# Reading a nanobody interface with thioredoxin

The starting design was a 118-residue nanobody modelled against thioredoxin, a small redox protein.

Target sequence: MTKYIKDINDTSFDKDVLKSKLPVLVDFWAGWCVPCKTVSIILDEISKKYINKIKIVKINVDLNKIVPEKFNIRGIPTLILFKNGKNIAQKVGSLTKNELISFIDNNI

Starting binder: EVQLVESGGGLVQPGGSLTLSCAASGFSISTYSMAWYRQAPGKKRELVAGIDEGGGTNYMDSVKGRFTISRDNAKNSVYLQMNSLRAEDTAVYYCAAQSYGDIDLSYWGQGTLVTVSS

Backbone model:
């Protein structure tokens, strides 16, 4: 976990995501998921660019079952952008660094 | 009928080696991410190693360089080569099949016991 990306869980999701003043990018991942590691590396690389613009958090779907079920997460990696407590954009599957930047920039 | 059957567990001295095998029946492993998990008494189950359908691997930090996961789709089998074994590697080892497209789809074996003791 880098300085700018927080691991969250089912009990902290409401505070860290739904009640956040900034938009929140949520990365749904699992340890067995190799493409999830690629997304994690990209998130680490871009995190400084978005300081004070968005909050980036990760939630492990093996350790946390409530939030993934609530948002009907089936495939991983999945990125969801939350704003004012609402899912405003979602991407399932791996993506390039430029695609991730576009995903964020087009929705904030 | 879907089954994953682990074998190759046993008693081994510290520094020794074991090869675990996982044979699948009732489905093809070729489209699944395959993994080994372990659970020691009183501990939570933890991922040890994974190998996706394209051969990409990942390992928990404490086993990197000592353990190697491999798959043989023609034999419908997955293997875990464990070298330089330590007492803390003692656990029941489970084989699992998992899918990126649907995290609710998973198959698990019954486990094989590995004991590392002098």
């Amino acid at each position: 976990m880098t300085k700018y990306i927080k691991d969250i869980n089912d009990t902290s999701f409401d505070k860290d995501v739904l009640k956040s003043k900034l938009p929140v990018l949520v990365d749904f991942w699992a340890g067995w998921c190799v493409p999830c590691k690629t997304v994690s590396i990209i998130l680490d690389e871009i995190s400084k660019k978005y300081i004070n613009k968005i909050k980036i958090v990760k939630i492990n779907v093996d350790l946390n079952k409530i939030v993934p079920e609530k948002f009907n997460i089936r495939g991983i990696p999945t990125l969801i952008l939350f704003k004012n407590g609402k899912n405003i954009a979602q991407k399932v599957g791996s993506l390039t660094k430029n695609e991730l930047i576009s995903f964020i920039d087009n929705n904030i | 009928e879907v089954q994953l059957v682990e074998s190759g567990g046993g008693l081994v001295q510290p520094g020794g080696s074991l090869t675990l095998s996982c044979a699948a029946s009732g489905f093809s492993i070729s489209t699944y991410s395959m993994a080994w998990y372990r659970q020691a008494p009183g501990k939570k189950r933890e991922l040890v190693a994974g190998i996706d359908e394209g051969g990409g691997t990942n390992y928990m930090d404490s086993v990197k360089g000592r353990f190697t996961i491999s798959r043989d789709n023609a034999k419908n089998s997955v293997y875990l080569q464990m070298n330089s074994l330590r007492a803390e590697d003692t656990a029941v080892y489970y084989c699992a099949a998992q899918s990126y497209g649907d995290i609710d789809l998973s198959y698990w074996g019954q486990g094989t016991l590995v004991t590392v003791s002098s």

All structures and outcomes here were predicted by computation and remain unverified by experiment. Residues are numbered sequentially along each chain, without an antibody numbering scheme.

The binder surrounded target Trp32 with Ser33 from CDR1, Leu47 from the framework, and Gln98, Tyr100 and Ile103 from CDR3. CDR3 also ran along the target loop from Ile73 to Ile76, forming backbone hydrogen bonds, while its Asp102 and Asp104 made salt bridges to target Arg74. In CDR2, Asp52 and Asn58 met the target helix carrying Val34 and Lys37.

## CDR3 between target Trp32 and Arg74

The first trial made the replacement Gln98His, where the glutamine rested against target Trp32. This was predicted to favor binding, and the variant became the current lead, the basis for further replacements. Histidine kept the contact, although binder Ile103 lost its own with that tryptophan. An aromatic ring may have suited the indole better than a flexible amide.

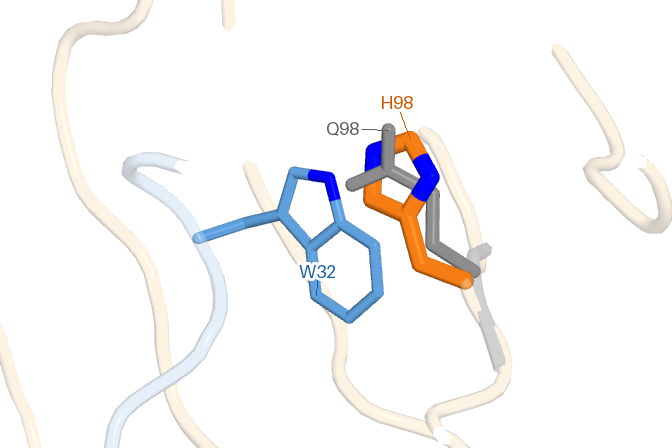
Gln98His beside target Trp32, with the old side chain gray, the new one orange and the target blue. Throughout, dashed lines are the polar contacts of just the one model drawn; the text goes by what most predictions agree on, which may be fewer bonds.

Ile103Glu changed a CDR3 residue that nestled among target Val61, Ile73, Arg74 and Ile76, with a backbone hydrogen bond to the arginine. Predicted binding was greatly reduced, and no reliable bound arrangement emerged. Stripping water from a carboxylate in this largely nonpolar site was probably too costly.

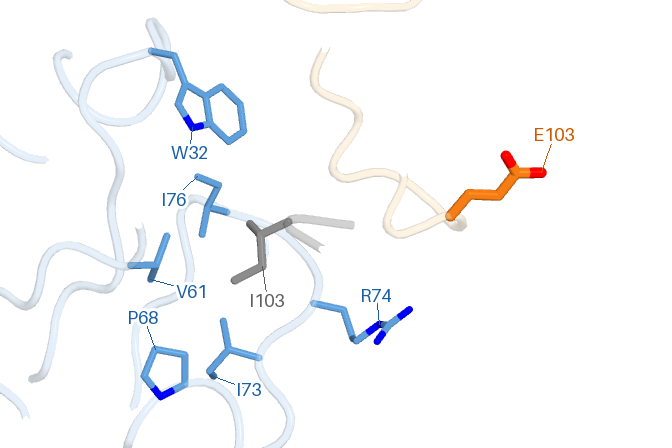
Ile103Glu, overlaid on the earlier pose, among target Val61, Ile73, Arg74 and Ile76.

Tyr100Phe removed the hydroxyl from a CDR3 ring lying against target Trp32, Cys33 and Pro35. The modelled hold on the target was essentially unchanged. Phenylalanine kept only the contact with target Trp32 and the backbone bond to Ile76. Elsewhere, binder Tyr37 and Asn58 gained hydrogen bonds to target Asp62 and Lys37, respectively, and binder Ile103 regained target Trp32. The hydroxyl appeared dispensable, but ties like this were not carried forward.

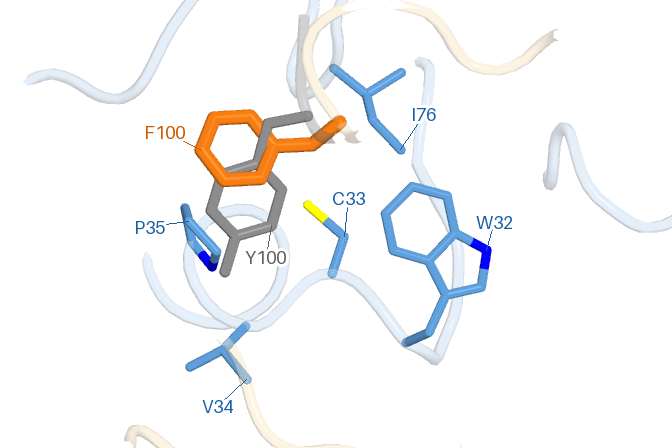
Tyr100Phe near target Trp32, Cys33, Pro35 and Ile76.

Ile103Tyr put a ring where isoleucine met target Val61, Ile73, Arg74 and Ile76. With it in place, computed binding was weaker than for the current lead. Tyrosine kept those contacts and reached target Trp32, and binder Asp104 gained a salt bridge to target Lys65. The contacts did not explain the loss, though the ring may have fitted less comfortably.

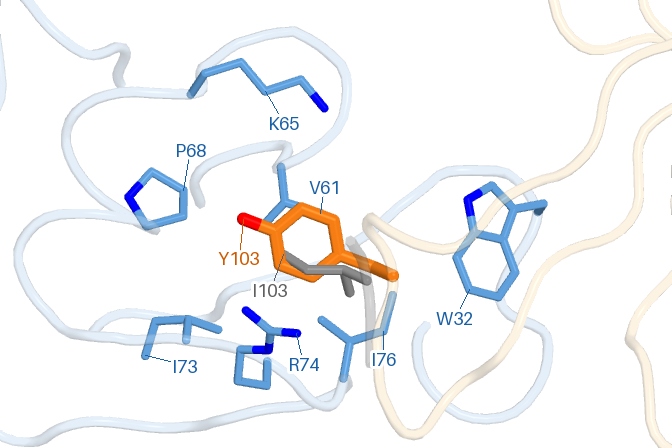
Ile103Tyr among target Trp32, Val61, Lys65, Ile73, Arg74 and Ile76.

## CDR2 at the target helix, and the middle of CDR3

Asp52Ile/Asp102Gly replaced a CDR2 aspartate touching target Val34 and a CDR3 aspartate holding target Arg74 through a salt bridge and a backbone bond. The pair was expected to weaken binding severely, and the binder could not be placed with confidence. Losing the salt bridge and loosening the loop with glycine were plausible causes, but neither replacement was tested alone.

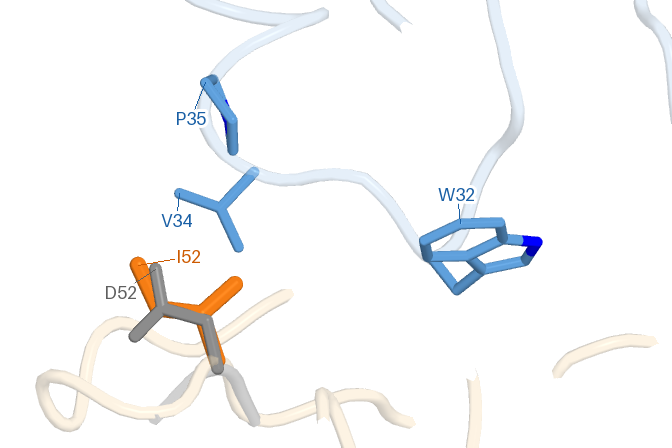
Asp52Ile, overlaid on the earlier pose, near target Trp32, Val34 and Pro35.

Asn58Ile replaced a CDR2 side chain that hydrogen-bonded to the backbone of target Gly31. It was predicted to favor binding strongly and was carried forward. Isoleucine gave up that bond and settled against target Val34. Covering nonpolar surface was probably worth more than a hydrogen bond that water could also supply.

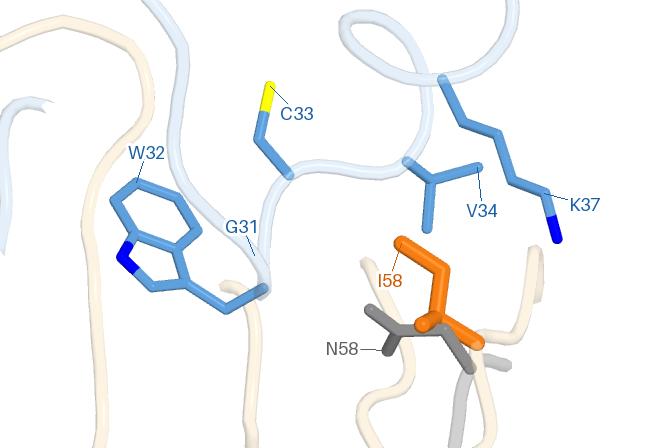
Asn58Ile beside target Gly31, Val34 and Lys37.

Asp52Met changed the other CDR2 residue touching target Val34. Predicted binding after this replacement was reduced. Methionine still met the valine, so the contacts offered no clear reason. A short, polar side chain may have suited this spot, even beside a nonpolar partner.

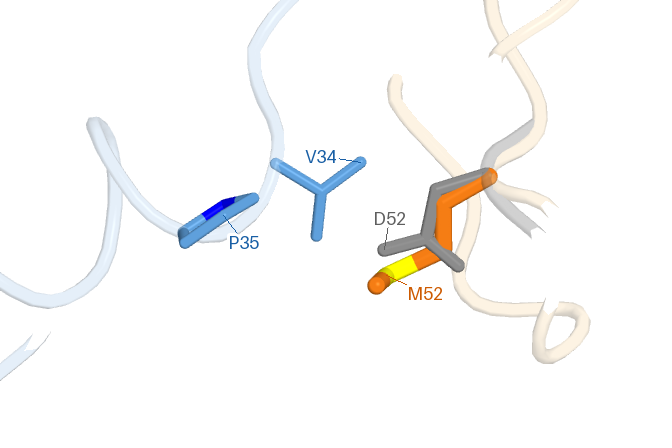
Asp52Met beside target Val34 and Pro35.

Gly101Asp added a charge where CDR3 only grazed target Arg74 and Gly75. The binder's computed hold stayed about the same. Aspartate remained just as peripheral, apparently too poorly placed to profit from the nearby arginine.

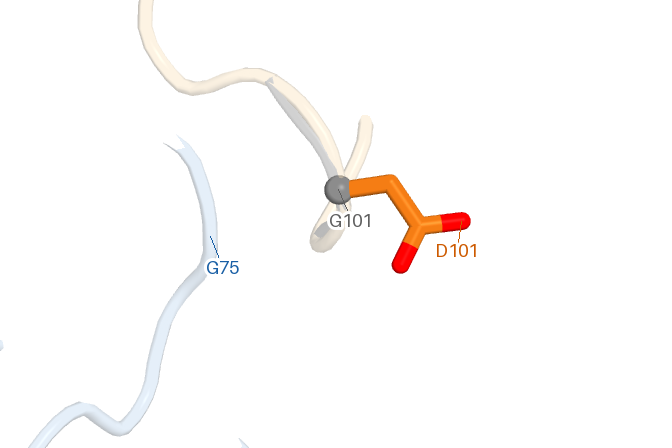
Gly101Asp near target Gly75.

## Around target Trp32, Pro35 and Arg74

His98Ile/Asp102Trp altered the CDR3 histidine against target Trp32 and the aspartate paired with target Arg74. With both in place, predicted binding was far weaker than for the current lead, and no dependable pose was found. Removing the ring, losing the salt bridge or adding bulk could each have contributed.

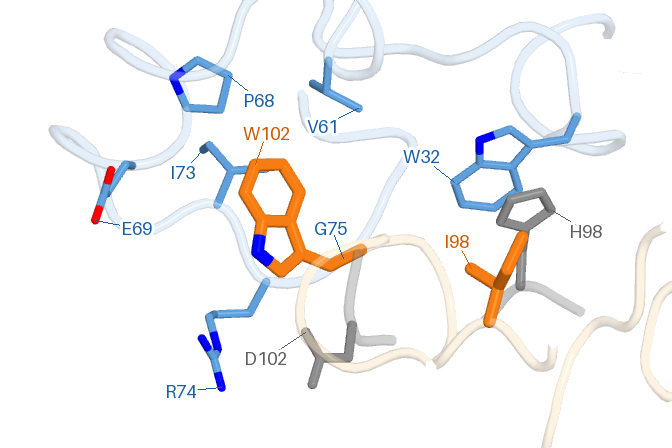
His98Ile/Asp102Trp with target Trp32, Ile73, Arg74 and Gly75.

Ser99Asp/Gly101Asp changed CDR3 residues that brushed the target, the serine at Trp32 and the glycine at Arg74 and Gly75. The pair was expected to leave binding much as it was. Neither aspartate engaged more closely, which probably explained the tolerance for extra charge.

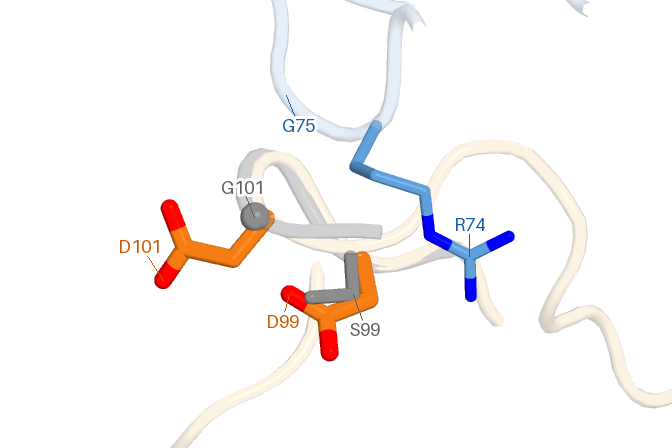
Ser99Asp/Gly101Asp near target Arg74 and Gly75.

Asp52Trp/Asp102Gln replaced the binder aspartates facing target Val34 and Arg74. In the model, this strongly disfavored binding. Tryptophan spread over target Cys33, Val34 and Pro35, while binder Tyr100 lost its contacts with that cysteine and proline. Glutamine kept the backbone bond without the salt bridge, and binder Ile103 gained target Gly75. Competition for space, the missing charge, or both may have been responsible.

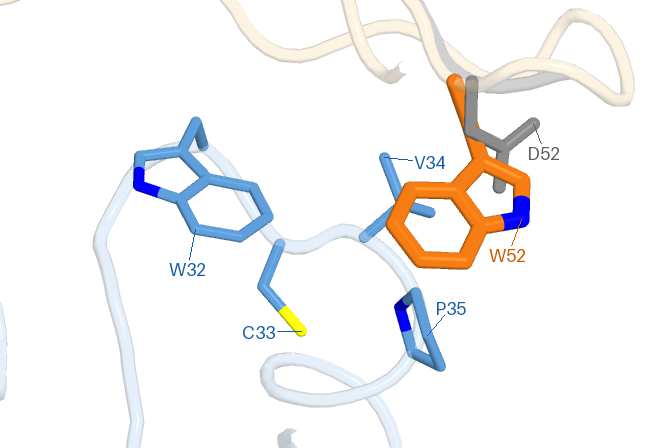
Asp52Trp beside target Cys33, Val34 and Pro35.

Tyr100Trp enlarged the CDR3 ring against target Trp32, Cys33 and Pro35. Predicted binding fell sharply. Tryptophan lost target Cys33 but kept the other contacts and the backbone bond to Ile76. Binder Lys64 also ceased to lie near the like-charged target Lys37. These changes hardly accounted for so large a loss; perhaps the rigid double ring was too bulky.

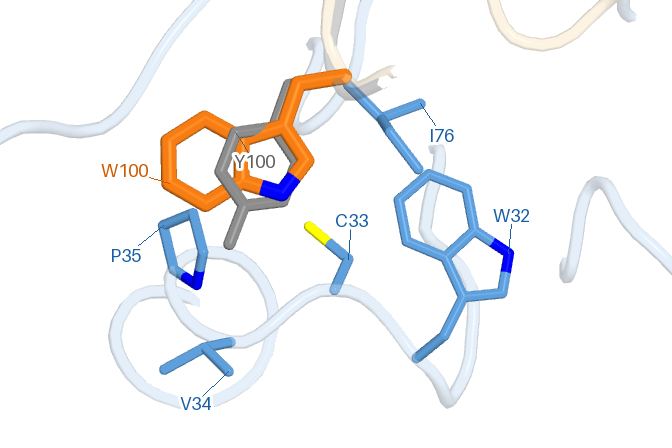
Tyr100Trp near target Trp32, Cys33, Pro35 and Ile76.

Tyr100Glu/Gly101Arg replaced that same tyrosine and the glycine skimming target Arg74 and Gly75. The modelled hold tightened, and both replacements entered the current lead. Glutamate kept target Trp32, Pro35 and the backbone bond to Ile76 but lost Cys33, while the new arginine scarcely reached the target. No new contact explained the gain, and neither replacement could be credited alone.

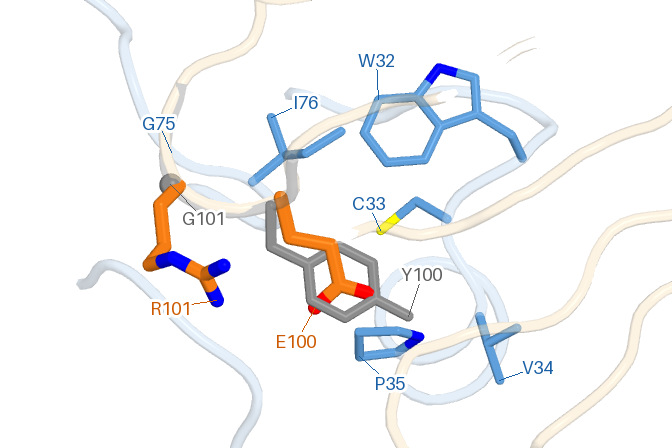
Tyr100Glu/Gly101Arg near target Trp32, Pro35, Gly75 and Ile76.

Glu100Met removed the charge lying against target Trp32 and Pro35. With methionine in place, computed binding was about the same as for the current lead. It retained the glutamate's contacts and restored target Cys33, suggesting that neither a negative charge nor the cysteine contact was decisive.

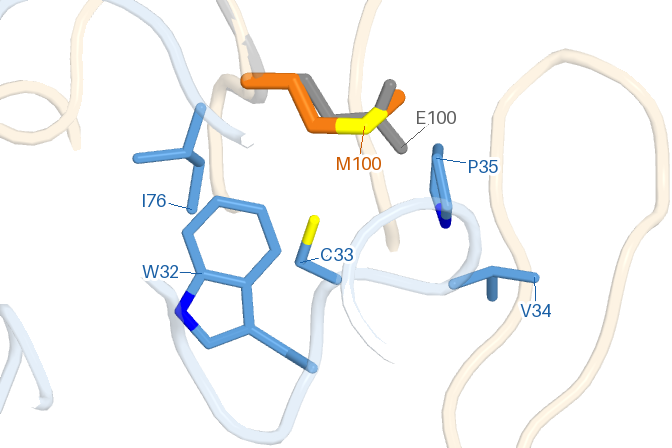
Glu100Met near target Trp32, Cys33, Pro35 and Ile76.

## CDR1 and the rim

Ser33Thr/Ser99Asn enlarged a CDR1 serine resting on target Trp32 and a CDR3 serine that only brushed it. This was expected to leave binding about the same. Both new residues behaved like the old, while binder Arg101 gained a backbone bond to target Gly75 and binder Ile103 reached target Trp32. There seemed to be room for modest growth, with no net benefit.

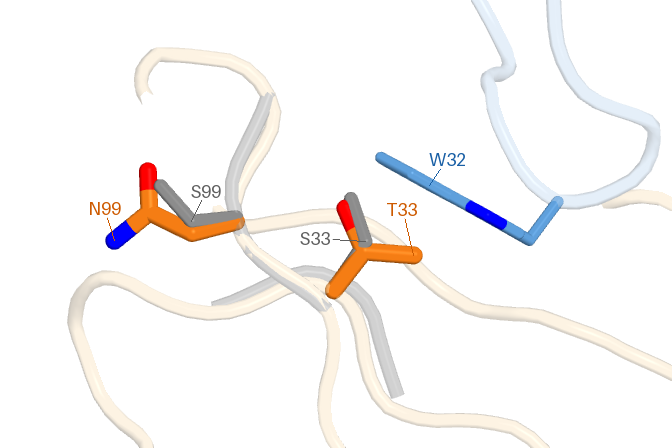
Ser33Thr/Ser99Asn beside target Trp32.

Thr31Ile changed a CDR1 residue with no lasting target contact. Its predicted influence on binding was neutral. Isoleucine found no steady partner either, so its nonpolar surface presumably went unused.

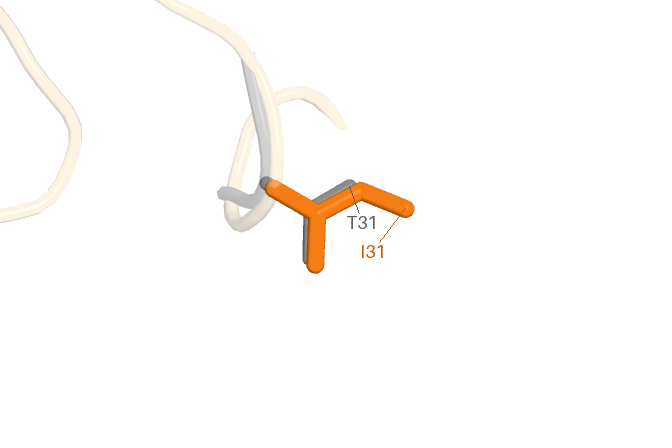
Thr31Ile, with no target residue near enough to be drawn.

## Nonpolar patches at target Val34 and Val61

Ile58Leu moved the branch point of the CDR2 side chain, which by then touched target Val34 and Lys37. Predicted binding was essentially unchanged. Leucine kept both and added target Trp32, suggesting that aliphatic character mattered more here than exact shape.

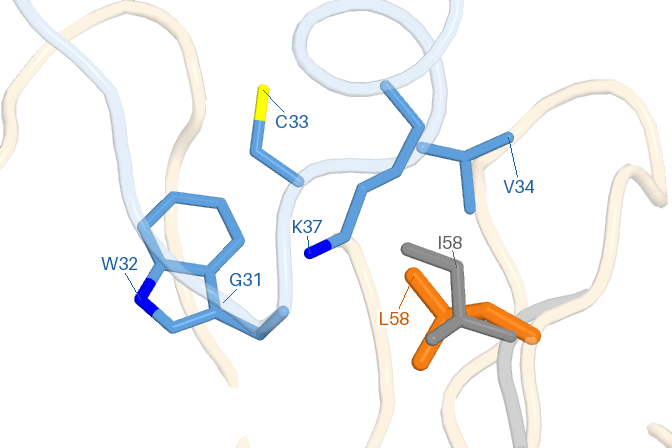
Ile58Leu beside target Trp32, Val34 and Lys37.

Ser99Asp/Ile103Thr changed the CDR3 serine at the edge of target Trp32 and the isoleucine among target Val61, Ile73, Arg74 and Ile76. The modelled hold loosened. Aspartate stayed peripheral. Threonine kept the backbone bond and touched target Trp32, Val61 and Ile76, but no longer rested against Ile73 or Arg74. The smaller, more polar threonine was the likelier cause, since Ser99Asp had been tolerated in another pair, though it was not isolated.

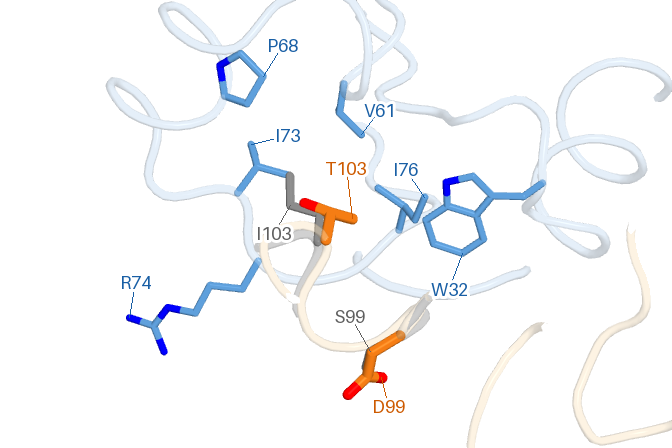
Ser99Asp/Ile103Thr with target Trp32, Val61, Ile73, Arg74 and Ile76.

## The whole interface

The best design in the series carried Asn58Ile/Gln98His/Tyr100Glu/Gly101Arg and was predicted to bind far better than the start.

Final binder: EVQLVESGGGLVQPGGSLTLSCAASGFSISTYSMAWYRQAPGKKRELVAGIDEGGGTIYMDSVKGRFTISRDNAKNSVYLQMNSLRAEDTAVYYCAAHSERDIDLSYWGQGTLVTVSS

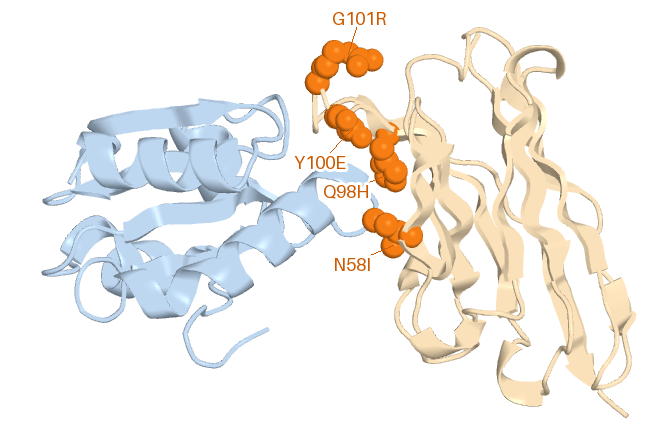
The final complex, with the target pale blue, the binder pale orange and side chains that differ from the start as orange spheres.

The predictions favored a binder that enclosed target Trp32, covered target Val34 and paired its CDR3 backbone with target Arg74 and Ile76. On the binder, they favored isoleucine or leucine at 58, histidine over glutamine at 98, and isoleucine at 103 over the charged, aromatic or smaller polar alternatives tried. Glutamate or methionine served at 100 alongside arginine at 101, while positions 31, 33 and 99 tolerated the changes made in otherwise neutral variants.

They also favored keeping aspartate at 52 and 102, although the case for the salt bridge from 102 rested on paired replacements. The things to avoid were long or bulky side chains at 52, tryptophan at 100, and a negative charge in the nonpolar site around 103.